# Mutating a minibinder against flagellar FliJ

The target is the flagellar FliJ protein from Halothiobacillus.

Target sequence: MNQERINRVKGVEKITEHGAALAKEAVLRCQRNLDEQQARLQQLIQYFEEYAAGIGFAAGGRAQAFALQNYRAFMERIEETIAHQRAVCAQLEAELANHQRAAAEANSQHRSVEKLRGRFETERDRLNDKLEQRNNDAHAAQNHRGPLGG

Starting binder: MSLKRFVDTVKVLIEAAPNSIDLDDILELGKNIIRAMGVEDPEELQEAKDKIQKASEEEKAKKAQ

In silico complex, binder last:
Amino acid sequence: MNQERINRVKGVEKITEHGAALAKEAVLRCQRNLDEQQARLQQLIQYFEEYAAGIGFAAGGRAQAFALQNYRAFMERIEETIAHQRAVCAQLEAELANHQRAAAEANSQHRSVEKLRGRFETERDRLNDKLEQRNNDAHAAQNHRGPLGG
Amino acid sequence: MSLKRFVDTVKVLIEAAPNSIDLDDILELGKNIIRAMGVEDPEELQEAKDKIQKASEEEKAKKAQ
Repeated sequence: MNQERINRVKGVEKITEHGAALAKEAVLRCQRNLDEQQARLQQLIQYFEEYAAGIGFAAGGRAQAFALQNYRAFMERIEETIAHQRAVCAQLEAELANHQRAAAEANSQHRSVEKLRGRFETERDRLNDKLEQRNNDAHAAQNHRGPLGG
Repeated sequence: MSLKRFVDTVKVLIEAAPNSIDLDDILELGKNIIRAMGVEDPEELQEAKDKIQKASEEEKAKKAQ
């Protein structure tokens, strides 16, 4: 009786343990992707700042006006890519938050089942001192003992 | 701006926004900027273009997987 309940809870505990592990793996994958996209964003920002500093130095005569127009066009493409990359990072941050919430829920569910199993095992040990088992285990104990003169 | 830094920048642009980057346009802008800044070695310029084209092909191959 009590061992059968313990075995059923152990089965559920394994399922919830696996679910928590899968949810944690999803967080790690999402975090790695976000880190990669953030690194690209920082590289683009750094390059943009370097070009912005160089444009001030290059300003001057008529020949430089054509170069400045091309320079500005290139910097505009970098800015557009930065804006796109910021949106990508923002979307991944939202996805990461969703994965983190799912992982916290899966971990909480697993811990609850783990605690339930622990309480069942503790109660089994206390009932083996013959306090609460008399209705369920008295039948089995009588089958192993002779009649009592009692 | 150096030629190497221009190549590195274009590689990151391709990686970050491969569908929105017109490679021919970016190469033309870079060529005009670099010529205006007095870059002297046409073989080095061609090597830079080849590296960028290779990076574009590699990014397209990754998307096809």

Every structure and binding outcome here is computed, and none is measured.

## Round 1: N19D

Note on N19D: it weakens predicted affinity for the target. Binder position 19 lies in a loop and makes no steady target contact as either Asn or Asp, so contacts do not explain the loss. The starting design remains the baseline.

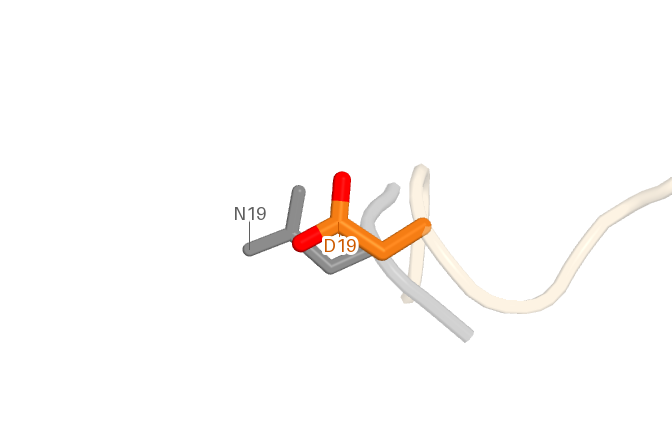
N19D, with the old side chain gray and the new one orange; target residues, blue in these close-ups, are too distant to appear. In every panel, a dashed line is a polar contact in that particular model; only those that persist from model to model count as bonds in the text.

## Round 2: F6L, V10I, L13N

Predicted binding strength for the F6L, V10I, L13N variant is far lower than for the baseline, and no reliable pose emerges. In the baseline, all three helix 1 residues pack on target Phe74, and binder Leu13 also reaches target Leu44, Ile78 and Thr81. Putting polar Asn into that greasy patch is a plausible cause, though it is not tested alone.

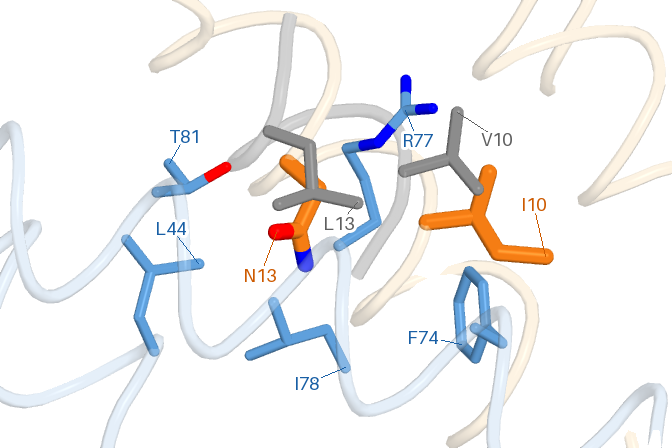
L13N and V10I laid onto the baseline pose, by target Leu44, Phe74, Arg77, Ile78 and Thr81.

## Round 3: D8E, V10A, L45E

Carrying D8E, V10A and L45E, the design is predicted to bind more strongly than the baseline. Binder Glu8 only grazes target Tyr47, as Asp did, and the smaller Ala10 still packs on target Phe74. Position 45, in binder helix 3, stays off the interface.

Elsewhere, binder Pro18 gains target Thr81 and binder Leu29 gains target Phe74, while binder Glu15 loses its salt bridge to target Arg40. The helices may settle differently, but no single mutation can take the credit. All three enter the new baseline.

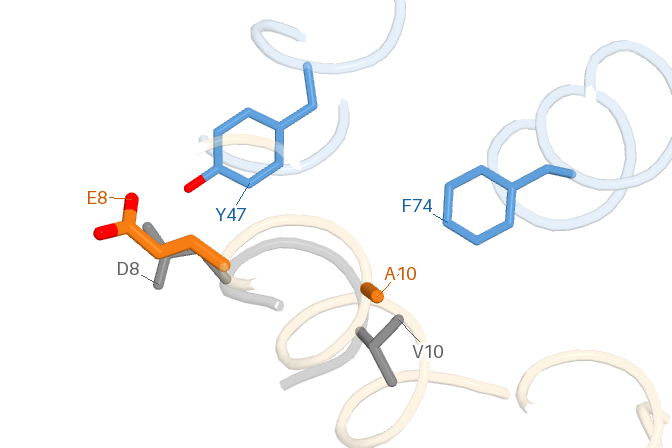
V10A and D8E with target Tyr47 and Phe74.

## Round 4: F6N

Under F6N, predicted affinity drops sharply, and the binder cannot be placed with confidence. In the baseline, binder Phe6 packs on target Tyr51 and Phe74. A small polar amide is probably a poor substitute for a hydrophobic side chain beside these rings.

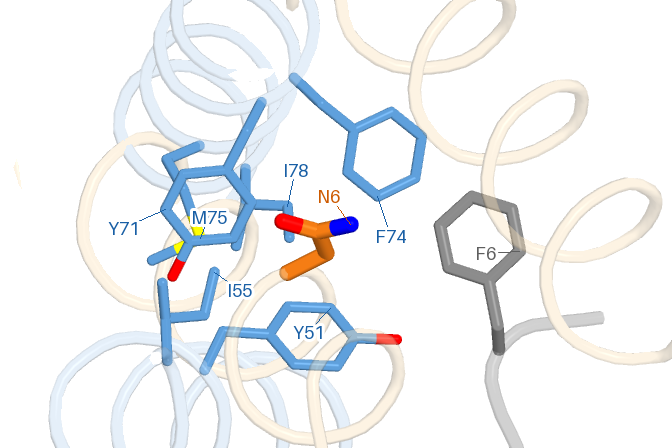
F6N laid onto the baseline pose, among target residues including Tyr51, Tyr71 and Phe74.

## Round 5: L29V

Note on L29V: it leaves predicted affinity about as is. Val in binder helix 2 keeps the packing Leu had on target Asn70, Ala73 and Phe74, and binder Ile26 picks up target Arg77. A shorter hydrophobic side chain seems sufficient, but the baseline keeps Leu.

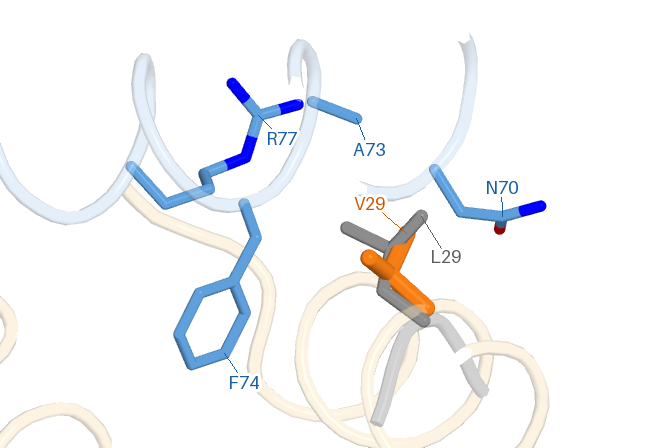
L29V with target Asn70, Ala73, Phe74 and Arg77.

## Round 6: F6L

Modelled binding strength for the F6L variant seems level with the baseline. Binder Leu6 holds on to target Phe74 and gives up target Tyr51. An aromatic ring appears unnecessary here, which suggests that F6L alone does not account for round 2. The baseline is unchanged.

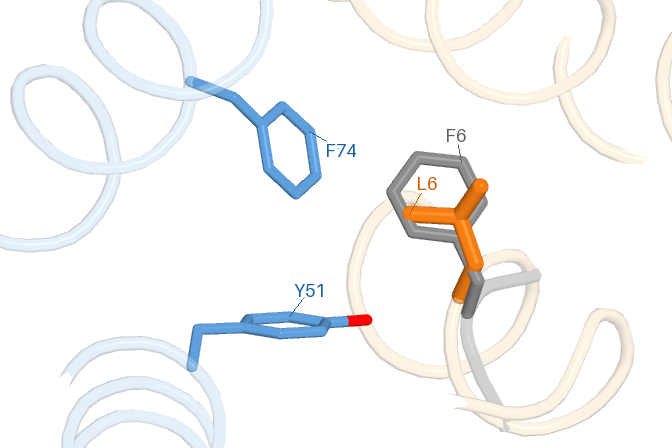
F6L with target Tyr51 and Phe74.

## Round 7: E8W

Carrying E8W, the binder is expected to bind much like the baseline. Binder Glu8 brushes target Tyr47, and even bulky Trp only skims target Tyr47 and Gln43. Binder Glu15 regains its salt bridge to target Arg40, while binder Val12 trades target Gln43 and Tyr47 for Arg40. Position 8 looks peripheral, and Glu stays.

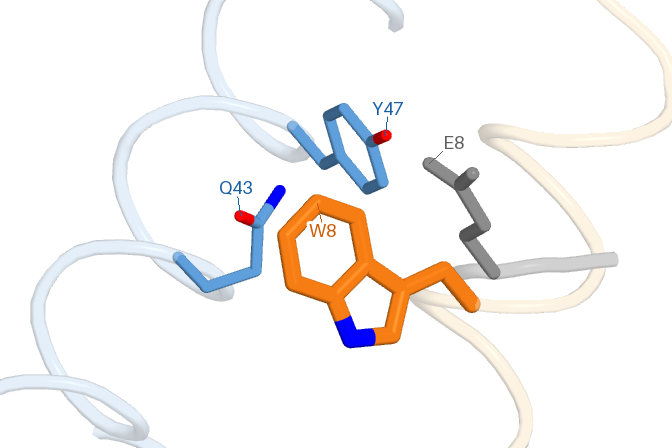
E8W with target Gln43 and Tyr47.

## Round 8: L29Y, I33P, R35L

Under L29Y, I33P and R35L, computed affinity falls steeply, leaving no trustworthy pose. In the baseline, binder Leu29 and Ile33 both pack on target Asn70 and Phe74, whereas binder Arg35 has no steady contact. Proline could break helix 2 and Tyr could crowd the interface, but their effects cannot be separated.

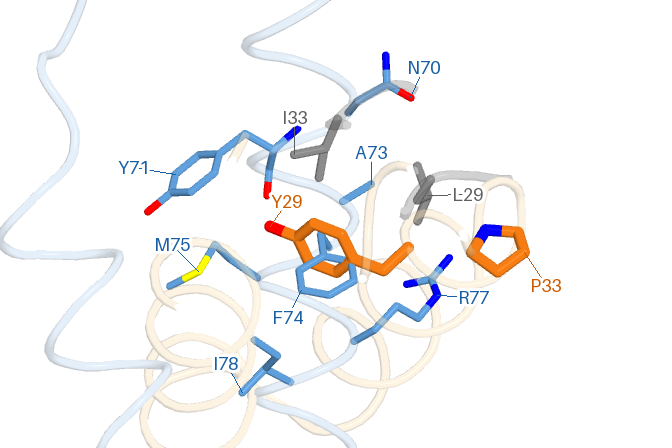
L29Y and I33P laid onto the baseline pose, near target Asn70, Tyr71, Ala73 and Phe74.

## Round 9: A10V, V12L, A64K

Note on A10V, V12L and A64K: together they leave predicted affinity roughly unchanged. Binder Val10 packs on target Phe74 as Ala did. The longer binder Leu12 adds target Arg40 to its contacts with Gln43, Leu44 and Tyr47, and binder position 64 stays out of contact. The extra bulk brings no net gain and is not kept.

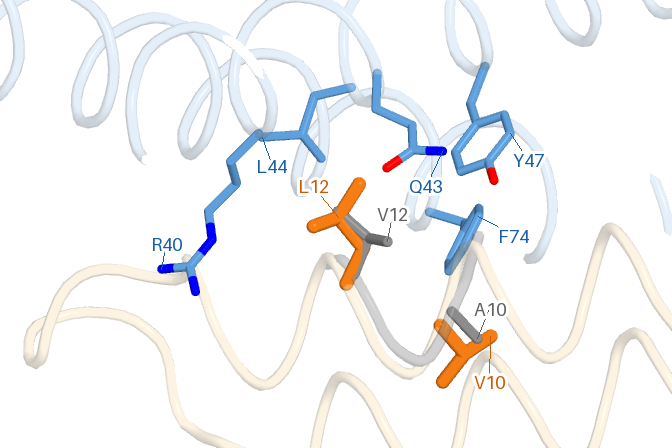
V12L and A10V with target Arg40, Gln43, Leu44, Tyr47 and Phe74.

## Round 10: A17G

Predicted binding strength for the A17G variant is far below the baseline, with no dependable pose. Binder Ala17, in the loop after helix 1, makes only marginal contact with target Thr81, too little to explain the drop. Glycine may loosen the backbone that positions the neighboring interface residues.

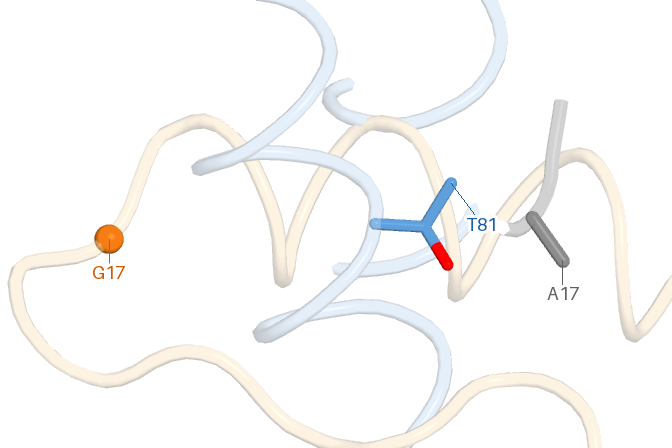
A17G laid onto the baseline pose, beside target Thr81.

## Round 11: F6D, E8F, A17P

Carrying F6D, E8F and A17P, the design is predicted to be a much weaker binder, and its placement is uncertain. Binder Asp6 puts a charge where Phe packed on target Tyr51 and Phe74, and Pro17 constrains the binder loop near target Thr81. Either could be responsible. Binder Phe8 is a lesser suspect, since Trp is tolerated there.

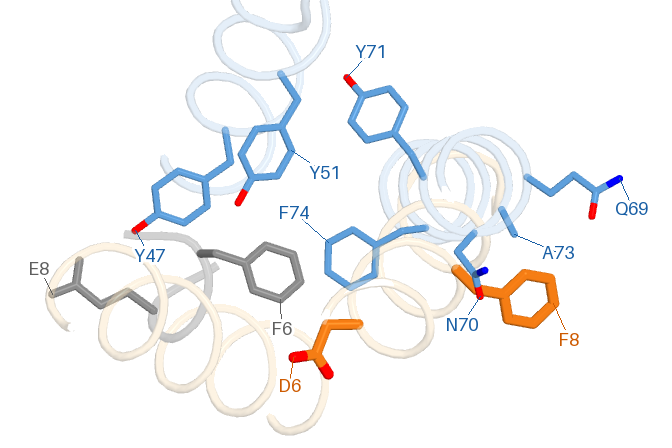
F6D and E8F laid onto the baseline pose, near target Tyr47, Tyr51, Tyr71 and Phe74.

## Round 12: M1L

Under M1L, predicted affinity holds steady. At the binder's N-terminus, Leu packs on target Tyr51 just as Met does, so the two hydrophobic side chains seem interchangeable. The baseline retains Met.

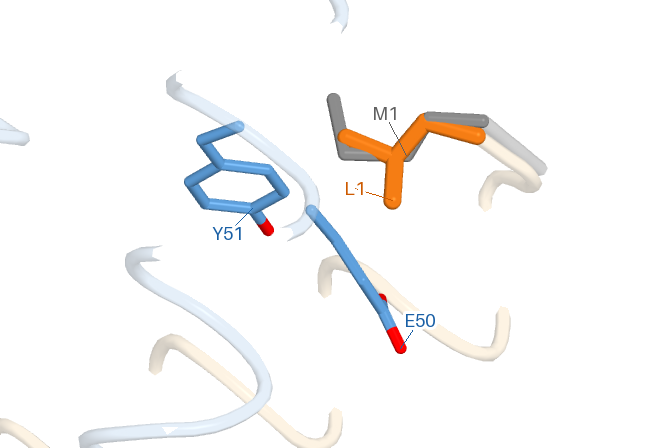
M1L with target Glu50 and Tyr51.

## Round 13: F6I

Note on F6I: it makes little difference to predicted affinity. Binder Ile6 loses target Phe74 and only grazes Tyr51, while binder Thr9 gains target Ile78. Since Leu and Ile are tolerated and Asn is not, hydrophobic character probably matters more here than any one contact. Phe stays.

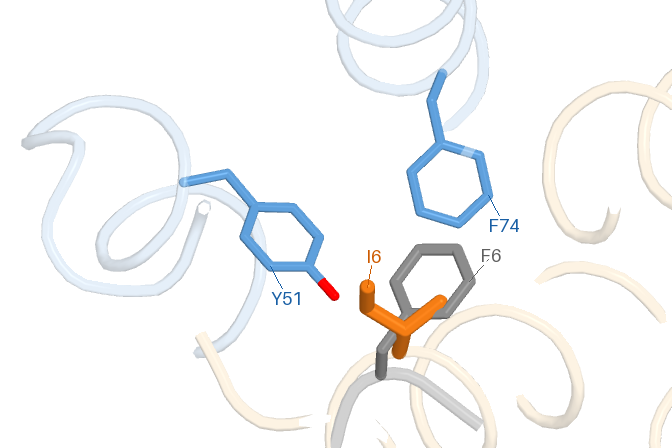
F6I with target Tyr51 and Phe74.

## Round 14: K49I

Modelled binding strength for the K49I variant is higher than for the baseline. Position 49, in binder helix 3, has no steady target contact as Lys or Ile. Elsewhere, target Arg40 gains a salt bridge from binder Glu15 and packing from Val12, but loses binder Ala16. Binder Met1 leaves target Tyr51, and binder Val12 leaves target Tyr47.

The salt bridge also returns in round 7 without benefit, so contacts do not settle the cause. Ile may instead steady the binder's own fold. K49I joins the baseline.

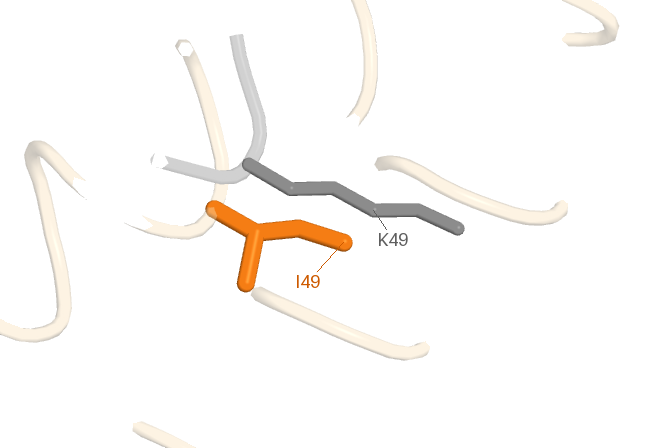
K49I, with no target residue close enough to be drawn.

## Round 15: S20D, I21F, Q53A

Carrying S20D, I21F and Q53A, the binder is expected to be about as strong as the baseline. In the binder loop, Phe21 keeps the packing Ile had on target Arg77 and extends to Glu80. Binder positions 20 and 53 make no steady contact before or after. The wider footprint yields no net advantage, and the baseline stands.

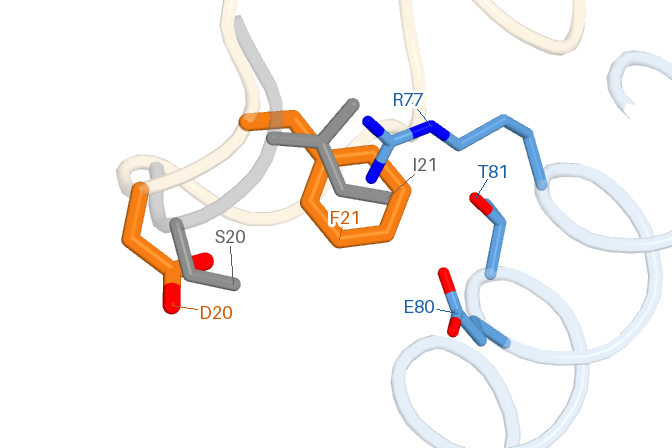
I21F and S20D with target Arg77, Glu80 and Thr81.

## Round 16: A16S

Under A16S, computed affinity stays about level. Binder Ala16, at the end of helix 1, lightly touches target Leu44, Thr81, His84 and Gln85, and Ser adds a faint contact with Arg40. This partly polar edge seems to accept a small hydroxyl. Ala is retained.

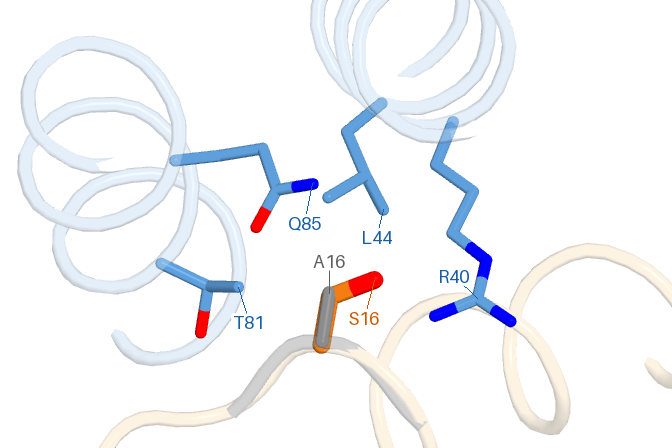
A16S with target Arg40, Leu44, Thr81 and Gln85.

## Round 17: F6D, E15D, I33F

Note on F6D, E15D and I33F: together they greatly weaken predicted affinity. Binder Asp6 packs on and hydrogen-bonds to target Tyr51 but abandons Phe74, which binder Ala10 also loses. Binder Asp15 keeps the salt bridge to target Arg40. Binder Phe33 trades target Asn70 for Tyr51 while holding Tyr71 and Phe74.

The outcome fits the earlier losses with polar residues at position 6, despite the new hydrogen bond, though the other two mutations may contribute.

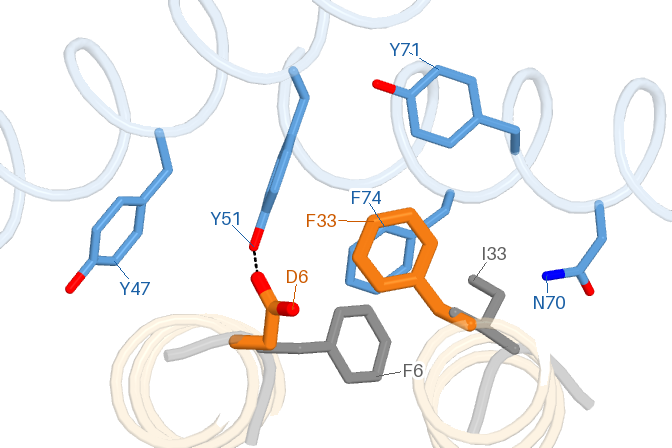
I33F and F6D with target Tyr47, Tyr51, Asn70, Tyr71 and Phe74.

## Round 18: A10I

Predicted binding strength for the A10I variant is lower than for the baseline. Binder Ile10 still packs on target Phe74, but binder Leu29 loses that ring and binder Val12 loses target Arg40. New contacts from binder Met1 and Thr9 to target Tyr51 apparently do not compensate. Ile may exceed the space that accommodates Ala or Val, nudging the helices aside.

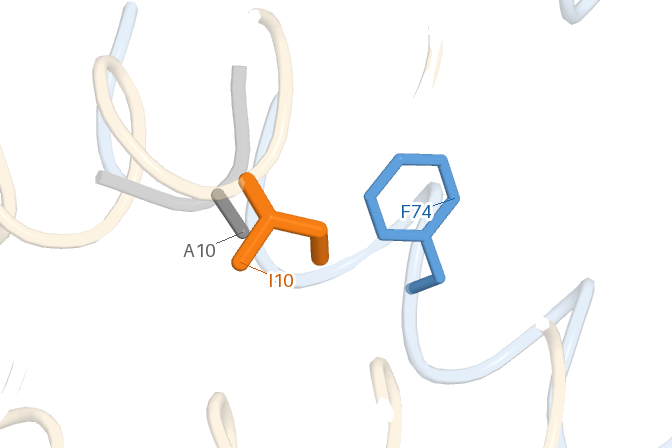
A10I with target Phe74.

## Round 19: A16G

Carrying A16G, the design is predicted to bind far more weakly than the baseline. Binder Gly16 loses Ala's light touch on target Leu44. Binder Val12 and Glu15 both release target Arg40, and binder Ile21 releases Arg77, while the start of the binder gains contacts with target Tyr47 and Tyr51. Because Ser is tolerated, the likely problem is that glycine, lacking a side chain, destabilizes the helix end.

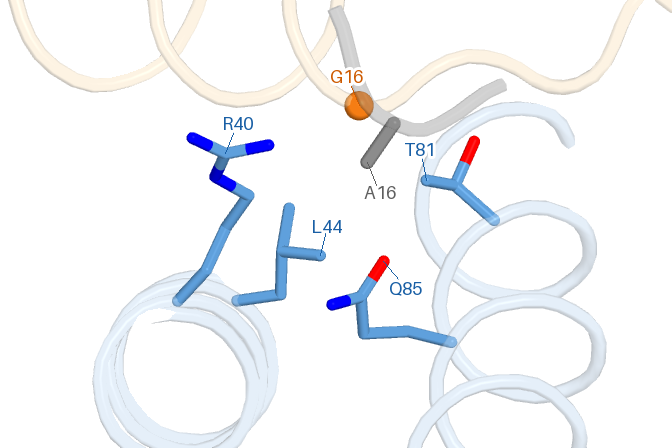
A16G with target Arg40, Leu44, Thr81 and Gln85.

## The best design

The best design comes from round 14 and carries D8E, V10A, L45E and K49I. Its interface is modelled with confidence, and it is predicted to bind far better than the start.

Final binder: MSLKRFVETAKVLIEAAPNSIDLDDILELGKNIIRAMGVEDPEEEQEAIDKIQKASEEEKAKKAQ

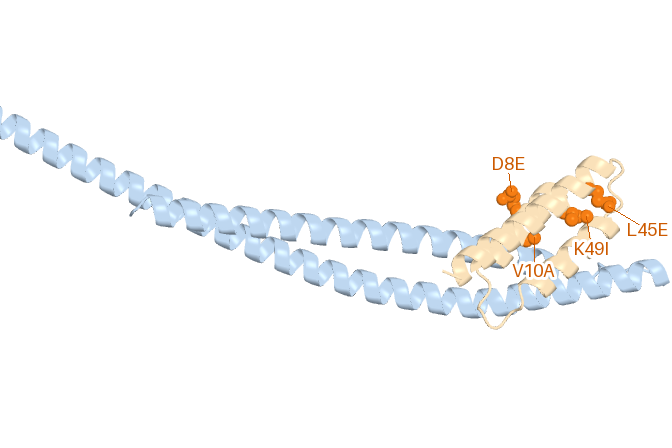
The final complex, with the target pale blue, the binder pale orange and side chains that differ from the start as orange spheres.

## What FliJ wants from a binder

The predictions favor a hydrophobic cluster around target Phe74, supplied by binder positions 6, 10, 13, 29 and 33. Position 6 accepts Phe, Leu or Ile, position 10 suits Ala or Val, and position 29 takes Leu or Val. Leu13, which also covers target Arg77, Ile78 and Thr81, and Ile33, which also covers target Asn70 and Tyr71, look worth keeping, though neither is varied alone.

Around this core, the favored design packs binder Thr9 on target Tyr47, Val12 on target Leu44, Pro18 on target Thr81 and His84, and Ile21 on target Arg77. Binder Arg5 and Glu15 form salt bridges with target Glu50 and Arg40, and binder Asn32 hydrogen-bonds to target Asn70.

The predictions disfavor polar or charged residues at binder position 6, Ile at 10, Gly at 16 or 17, and Asp at 19. Extra contacts at the rim bring no clear gain, whereas Ile49, away from the target, does, which suggests that the binder's own fold deserves attention alongside its interface.